# Mutating a nanobody against a head-tail adaptor

The target was a head-tail adaptor from Rhodobacterales: MQSGKLQHRIDLQRQTETLGPGRVPVQTWATYASGRADLRQAGVSEFLTTYGEGVTNNAVFLLRWLPGVSVADRVLHGGKVWNIVAIAEIGRRKGLELRVVAA

The starting nanobody was: EVQLVESGGGLVQPGGSLRLSCAASGRTLSTLSMAWYRQAPGKGRELVAGIYSSGYIDYADSVKGRFTISRDNAKNTLYLQMNSLRPEDTAVYYCAALDPPFDDDDDGFYPPKTYWGQGTLVTVSS

Folding the sequences together gives this model.
């Protein structure tokens, strides 16, 4: 029997526009949702065949479904930023698959 | 409940340094994301620096290399070391704590609840 416990903590971030010094608009990243995800190293086989070593540049996060995630958002995990390159719904609103690359 | 109390603001000459502190009170905050924001008169509140529960640290471009955010989790205290201060750094600085719902038994995604301090004024002037 396999536990399906999601063990990795992630933050989902989206750019927002604020006024910076001199009233110049600037884009800042803000966390809009946080939760837990399963981390698959991007293709246990795919990473190995692509680079021949453990790859930290690509990953897949599996998480509970939530609305409104877009490829313009980013993921914070492991002390670094991950850009989202693909999003797939799993089941009928059961989960999301986020394919990400290190920024 | 979390209460945040900032200190360390004041008047400083250009090129000077200040260290802001934000003491959190209430229960242990060991997993919170925390940040400093600032608001100059007539402007919106902007992120200055954040230290997130993921371990990521972010700085606004305008302060990179001059400001350093740090946290002492045992003391529930957030710091902002501000070096090479400029007149455009003049603002009210706010401490914020982002309380993400990292519950071991809950795998949902929720917006963080944000707690704010009352702010501390930093004035950089000759």
């Amino acid at each position: 029997m396999q536990s399906g416990k999601l063990q990795h903590r992630i933050d989902l971030q989206r750019q927002t526009e604020t006024l910076g010094p001199g009233r110049v608009p600037v884009q800042t990243w803000a966390t809009y949702a946080s939760g837990r995800a399963d981390l698959r190293q991007a293709g246990v086989s795919e990473f190995l065949t692509t680079y021949g070593e453990g790859v930290t540049n690509n990953a897949v996060f599996l998480l509970r479904w939530l609305p409104g995630v877009s490829v313009a958002d980013r993921v914070l995990h492991g002390g670094k930023v991950w850009n989202i390159v693909a999003i797939a719904e799993i089941g009928r609103r059961k989960g999301l698959e986020l394919r990400v690359v290190a920024a | 409940e979390v209460q945040l109390v900032e200190s360390g603001g004041g008047l400083v000459q250009p090129g000077g340094s200040l260290r802001l502190s934000c003491a959190a009170s209430g229960r242990t905050l060991s997993t919170l994301s925390m940040a400093w924001y600032r608001q100059a008169p007539g402007k919106g509140r902007e992120l200055v620096a954040g230290i997130y529960s993921s371990g990521y640290i972010d700085y606004a471009d305008s302060v990179k290399g001059r400001f350093t955010i740090s946290r002492d989790n045992a003391k529930n205290t957030l710091y902002l070391q501000m070096n090479s201060l400029r007149p455009e750094d003049t603002a009210v600085y706010y401490c914020a704590a982002l309380d993400p719902p990292f519950d071991d038994d809950d795998d949902g995604f929720y917006p963080p609840k944000t707690y704010w301090g009352q702010g501390t004024l930093v004035t950089v002037s000759s």

The site comprised target strands around R9–Q13, T31–R36, L63–R64 and R74–V81, with adjoining loops. Numbering is sequential along each chain rather than by an antibody scheme, and residues are the binder's unless assigned to the target. All structures and binding changes were computed, not measured.

## The CDR2 and CDR3 loops

The Y56F+Y110G variant was set against the starting design, and its predicted binding was inferior. It removed a hydroxyl in CDR2 and a ring in CDR3, but neither design could be placed reliably on the target, so contacts offered no explanation.

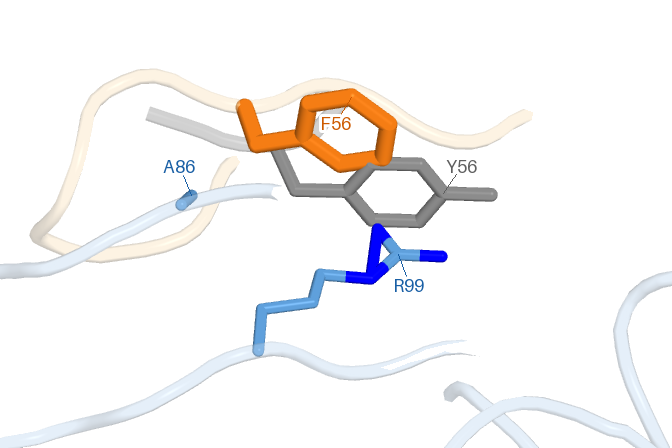
Y56F near target A86 and R99, with the old side chain gray, the new one orange and target residues blue. Only one of the repeated predictions is pictured each time, with dashes for its possible hydrogen bonds; the text counts only contacts that most of the models share.

S53K+P100A+F102L was flagged as probably looser than the running best. It added positive charge to CDR2 and removed two rings from CDR3, and the binding mode remained unresolved.

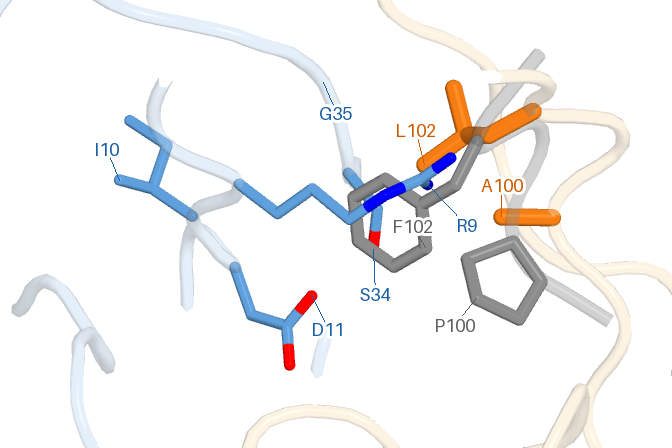
F102L and P100A, with target R9, I10, D11 and S34.

Following F109I+Y110H, the nanobody was predicted to bind more weakly. Two neighbouring CDR3 aromatics became smaller, again without a dependable structure to interpret.

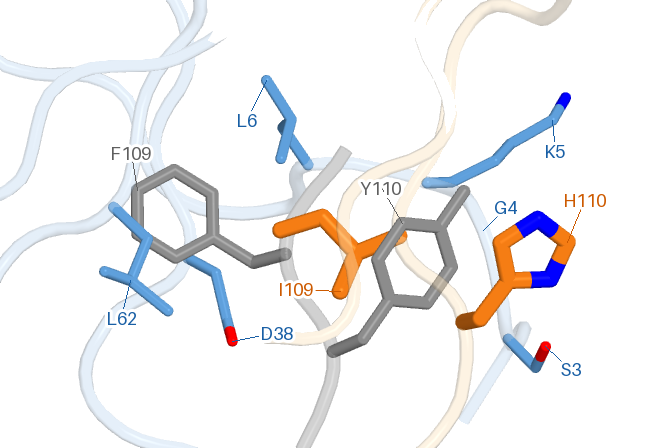
F109I and Y110H, with target S3–L6, D38 and L62.

Introducing Y52D+D58E+F109L gave looser modelled binding. CDR2 became more acidic and position 109 aliphatic, but their partners could not be identified.

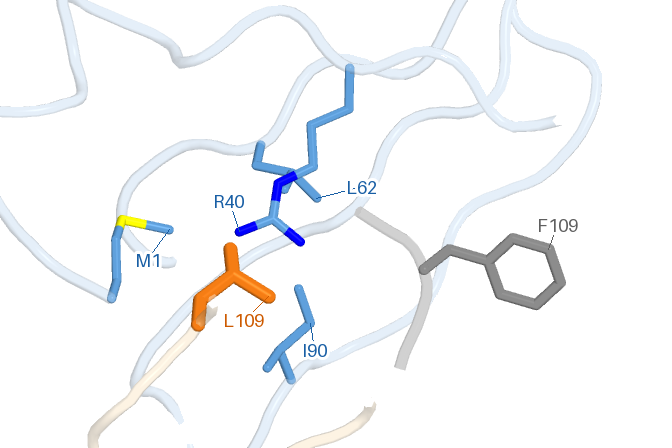
F109L, with target M1, R40, L62 and I90.

Against the running best, D104P+F109V was computed to be inferior. It replaced a CDR3 charge with a rigid proline and shrank a hydrophobic side chain. Placement stayed uncertain, and the starting design was retained.

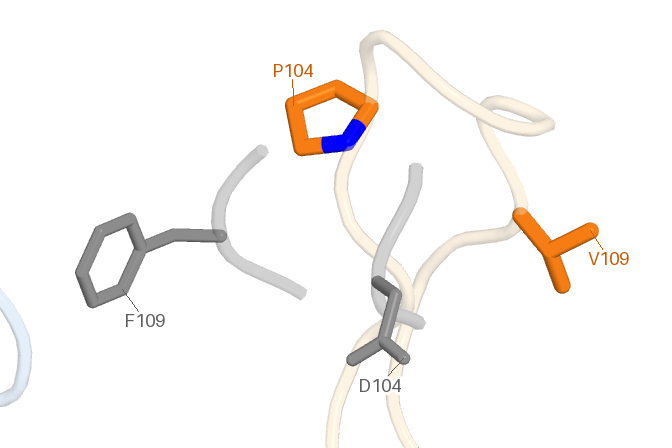
F109V and D104P in the binder.

## CDR3 and the target's T31–R36 stretch

F109I+Y110H+P112V was predicted to bind more tightly and became the running best. A defined complex now emerged. I109 settled against target I10, L12, S34, G35, L63 and L66, a largely hydrophobic patch suited to an aliphatic side chain. V112 lay along target T31–S34, while G108, H110 and V112 made backbone-to-backbone hydrogen bonds with target R36, S34 and Y32 respectively, much like an added β-strand.

Since F109I+Y110H alone had fared worse, P112V made the difference in this background. Proline lacks a backbone NH and fits strands poorly, so valine plausibly enabled the pairing.

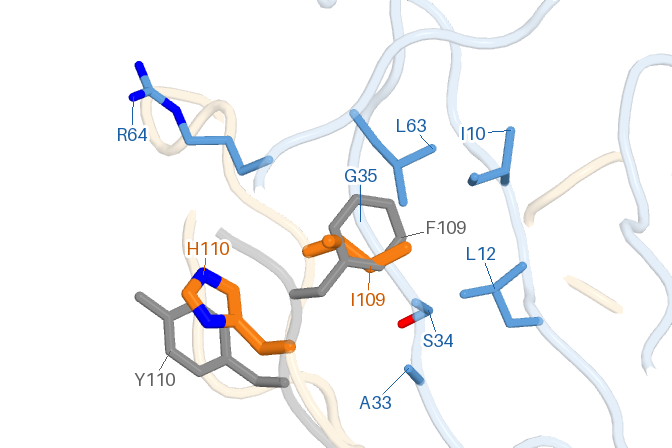
F109I and Y110H, with target I10, L12, S34 and L63.

After D106Q+D107Y+G108D, expected binding was weaker, and the complex was no longer well defined. D106 had only grazed target R36, but D107 had hydrogen-bonded to target S3, rested on target L6 and formed a salt bridge with target R64. Losing that carboxylate, or crowding the backbone pairing at G108, could account for the decline.

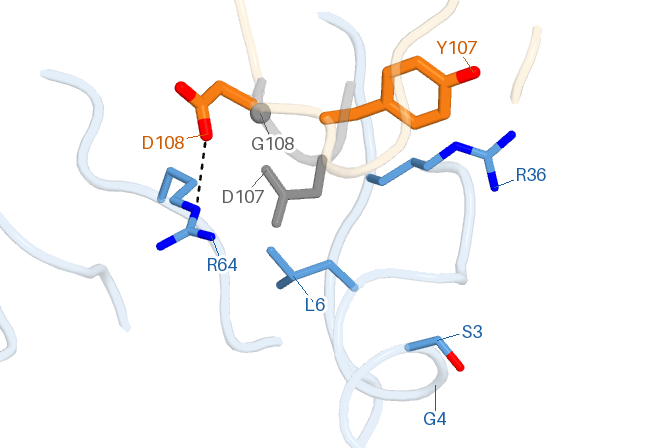
D107Y and G108D, with target S3, L6, R36 and R64.

Introducing D58E+D107E produced far looser predicted binding and an uncertain orientation. The two aspartates had formed salt bridges with target R74 and R64 respectively. Glutamate keeps the charge but adds a methylene, suggesting that length mattered at one or both positions.

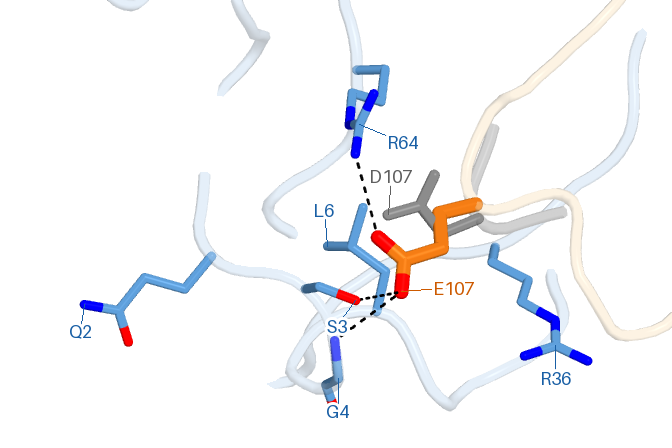
D107E, with target S3, G4, L6 and R64.

Compared with the running best, Y52N+V112A was far inferior in modelled binding and could not be positioned reliably. Y52 had hydrogen-bonded to target Q13 and leaned on target L76, while V112 had covered target T31–S34. Alanine can still make backbone hydrogen bonds, so lost side-chain contact at either position was a plausible cause.

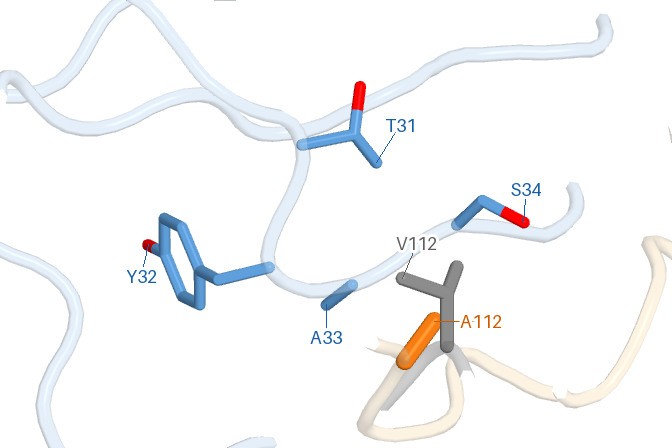
V112A, with target T31, Y32, A33 and S34.

F102L+G108F was flagged as probably far looser, with no settled binding mode. F102 had merely brushed target R9, whereas G108 had paired with the backbone of target R36. A bulky ring may have disrupted that pairing, although neither mutation was tested alone.

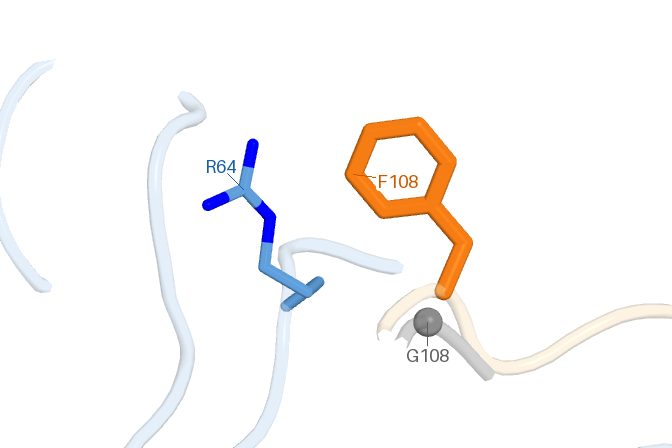
G108F, with target R64.

## CDR2 and the surface around target D11 and L76

Following S53I+D99A, the nanobody was predicted to bind far more strongly, and both mutations were carried forward. S53 had scarcely reached target D11, whereas I53 lay against target R9, whose long aliphatic stem can accommodate a hydrophobic neighbour. Y52 gained contact with target D11 but lost its hydrogen bond to target Q13, and D58 lost its salt bridge to target R74.

Position 99 made no persistent target contact before or after. The gain might reflect the new packing, an indirect benefit of removing a charge from CDR3, or both.

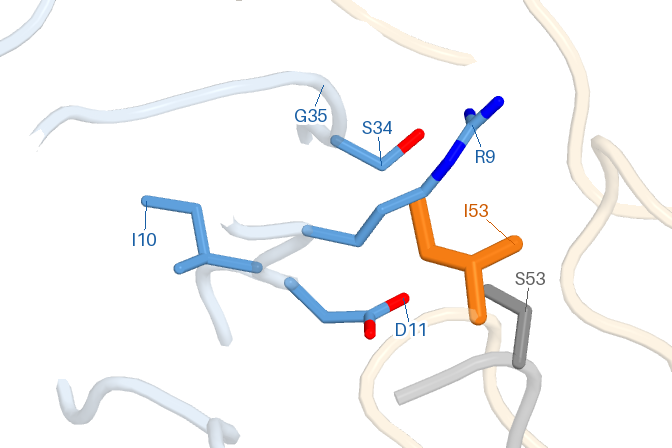
S53I, with target R9, I10 and D11.

Introducing Y56F+D107N+P111T gave much looser computed binding and left the interface unresolved. Y56 had lain across target L76 and G79–V81, and P111 against target L66. D107, by now without its salt bridge, had hydrogen-bonded to the backbone of target G4 and touched target L6. The lost hydroxyl, charge and proline constraint could each have contributed.

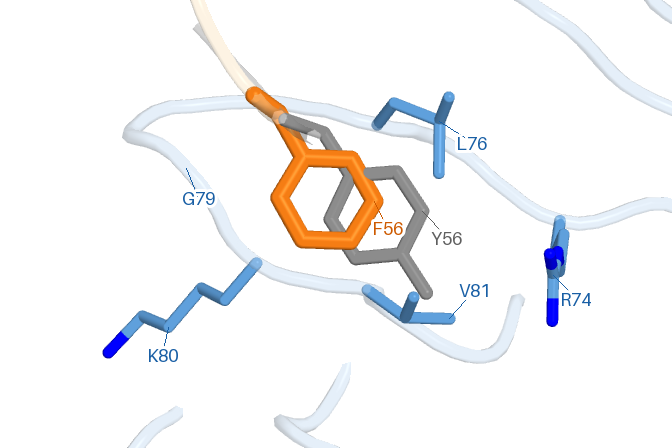
Y56F, with target L76, G79, K80 and V81.

Set against the running best, Y52W+S54D+D106E was about equal in predicted binding and was not kept. The larger W52 retained target L76 but exchanged target D11 for target A30 and T31. S54 had hydrogen-bonded through its backbone to target D11, G78 and G79, whereas D54 engaged only target G78. E106 lost a marginal contact with target R36. Meanwhile L47 reached target T28, and I53 reached target D11 and L76, so new packing may have offset the lost bonds.

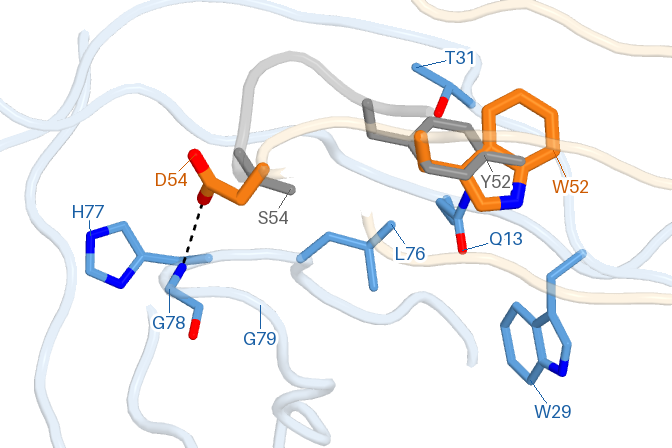
S54D and Y52W, with target T31 and L76–G79.

## CDR3 and the surface around target Y32 and L66

L32I+P111F was flagged as probably tighter and became the running best. P111 had contacted only target L66, while F111 also reached target Y32 and P67, whose rings offer good packing for an aromatic side chain. Position 32 in CDR1 had no lasting target contact in either form, making F111 the likelier contributor, though it was not isolated.

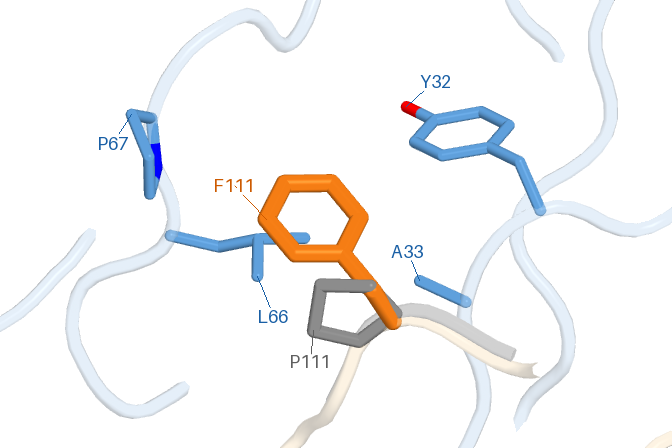
P111F, with target Y32, L66 and P67.

Following I109F+H110Y+F111P, which restored three starting residues, predicted binding was weaker. F109 occupied the same patch as I109 and added target A33 and G35, and Y110 kept the backbone bond to target S34. P111, however, gave up target Y32 and P67. That loss was the most visible explanation, although a poorer fit at 109 or 110 remained possible.

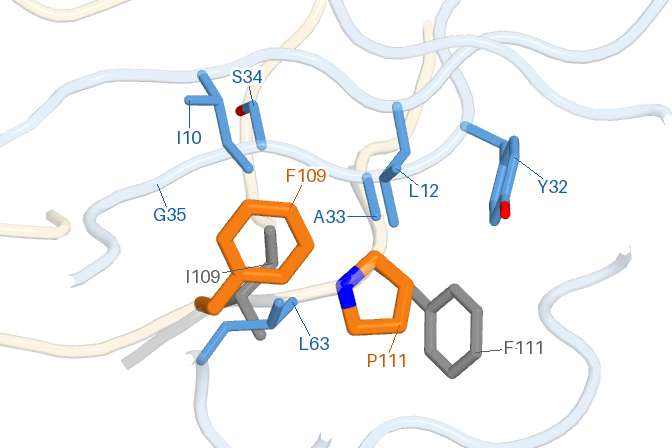
I109F and F111P, with target I10, L12, Y32 and L63.

Introducing Y52Q+D107S+V112Y led to far looser expected binding, without a trustworthy placement. It removed the ring lying on target D11 and L76 and the carboxylate beside target G4, and put a much larger residue where V112 had fitted against target T31–A33. Any of these could have been costly.

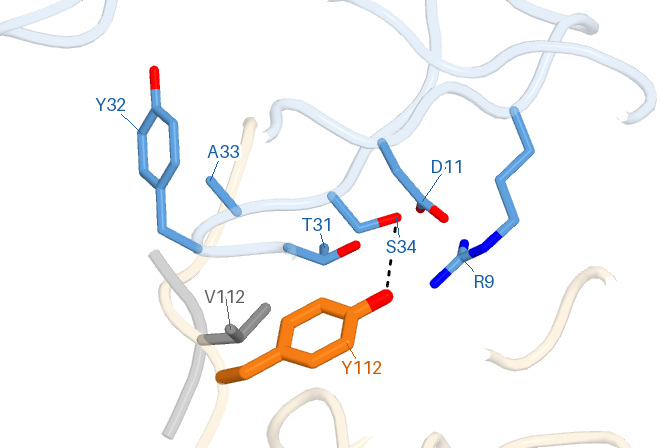
V112Y, with target R9, D11 and T31–S34.

## The interface as a whole

The best design overall carried L32I+S53I+D99A+F109I+Y110H+P111F+P112V. Its interface was confidently modelled, and it was predicted to bind far better than the start.

Its sequence was: EVQLVESGGGLVQPGGSLRLSCAASGRTLSTISMAWYRQAPGKGRELVAGIYISGYIDYADSVKGRFTISRDNAKNTLYLQMNSLRPEDTAVYYCAALAPPFDDDDDGIHFVKTYWGQGTLVTVSS

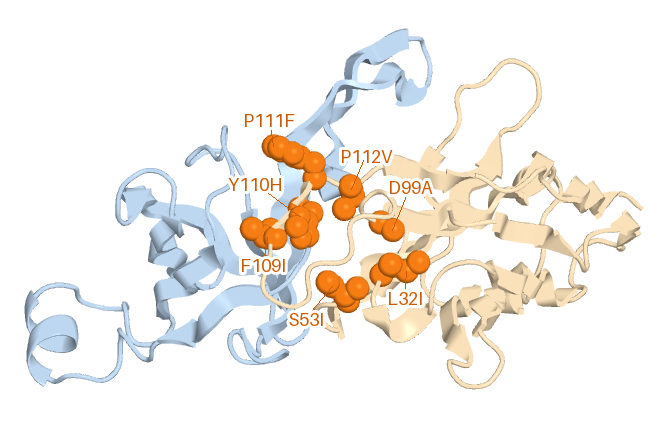
The final complex, with the target pale blue, the binder pale orange and side chains that differ from the start as orange spheres.

The predictions favoured a CDR3 that paired its backbone with target Y32, S34 and R36. This went with glycine at 108 and a strand-forming valine rather than proline at 112, the only mutation whose benefit was isolated. Hydrophobic I109 filled the patch around target I10, L12 and L63, aromatic F111 met target Y32, L66 and P67, and the short, acidic D107 bonded to the backbone of target G4.

In CDR2, they favoured aromatics at 52 and 56 around target L76, a hydrophobic residue at 53 against target R9 and I10, and a small serine at 54 beside target G78 and G79. From CDR1, S30 and S33 added hydrogen bonds to target R9 and D11 respectively.

The predictions argued against replacing D107, enlarging G108, putting a smaller polar residue at 52, restoring proline at 111, or exchanging V112 for alanine or tyrosine. Each of these cautions rested on variants with several mutations.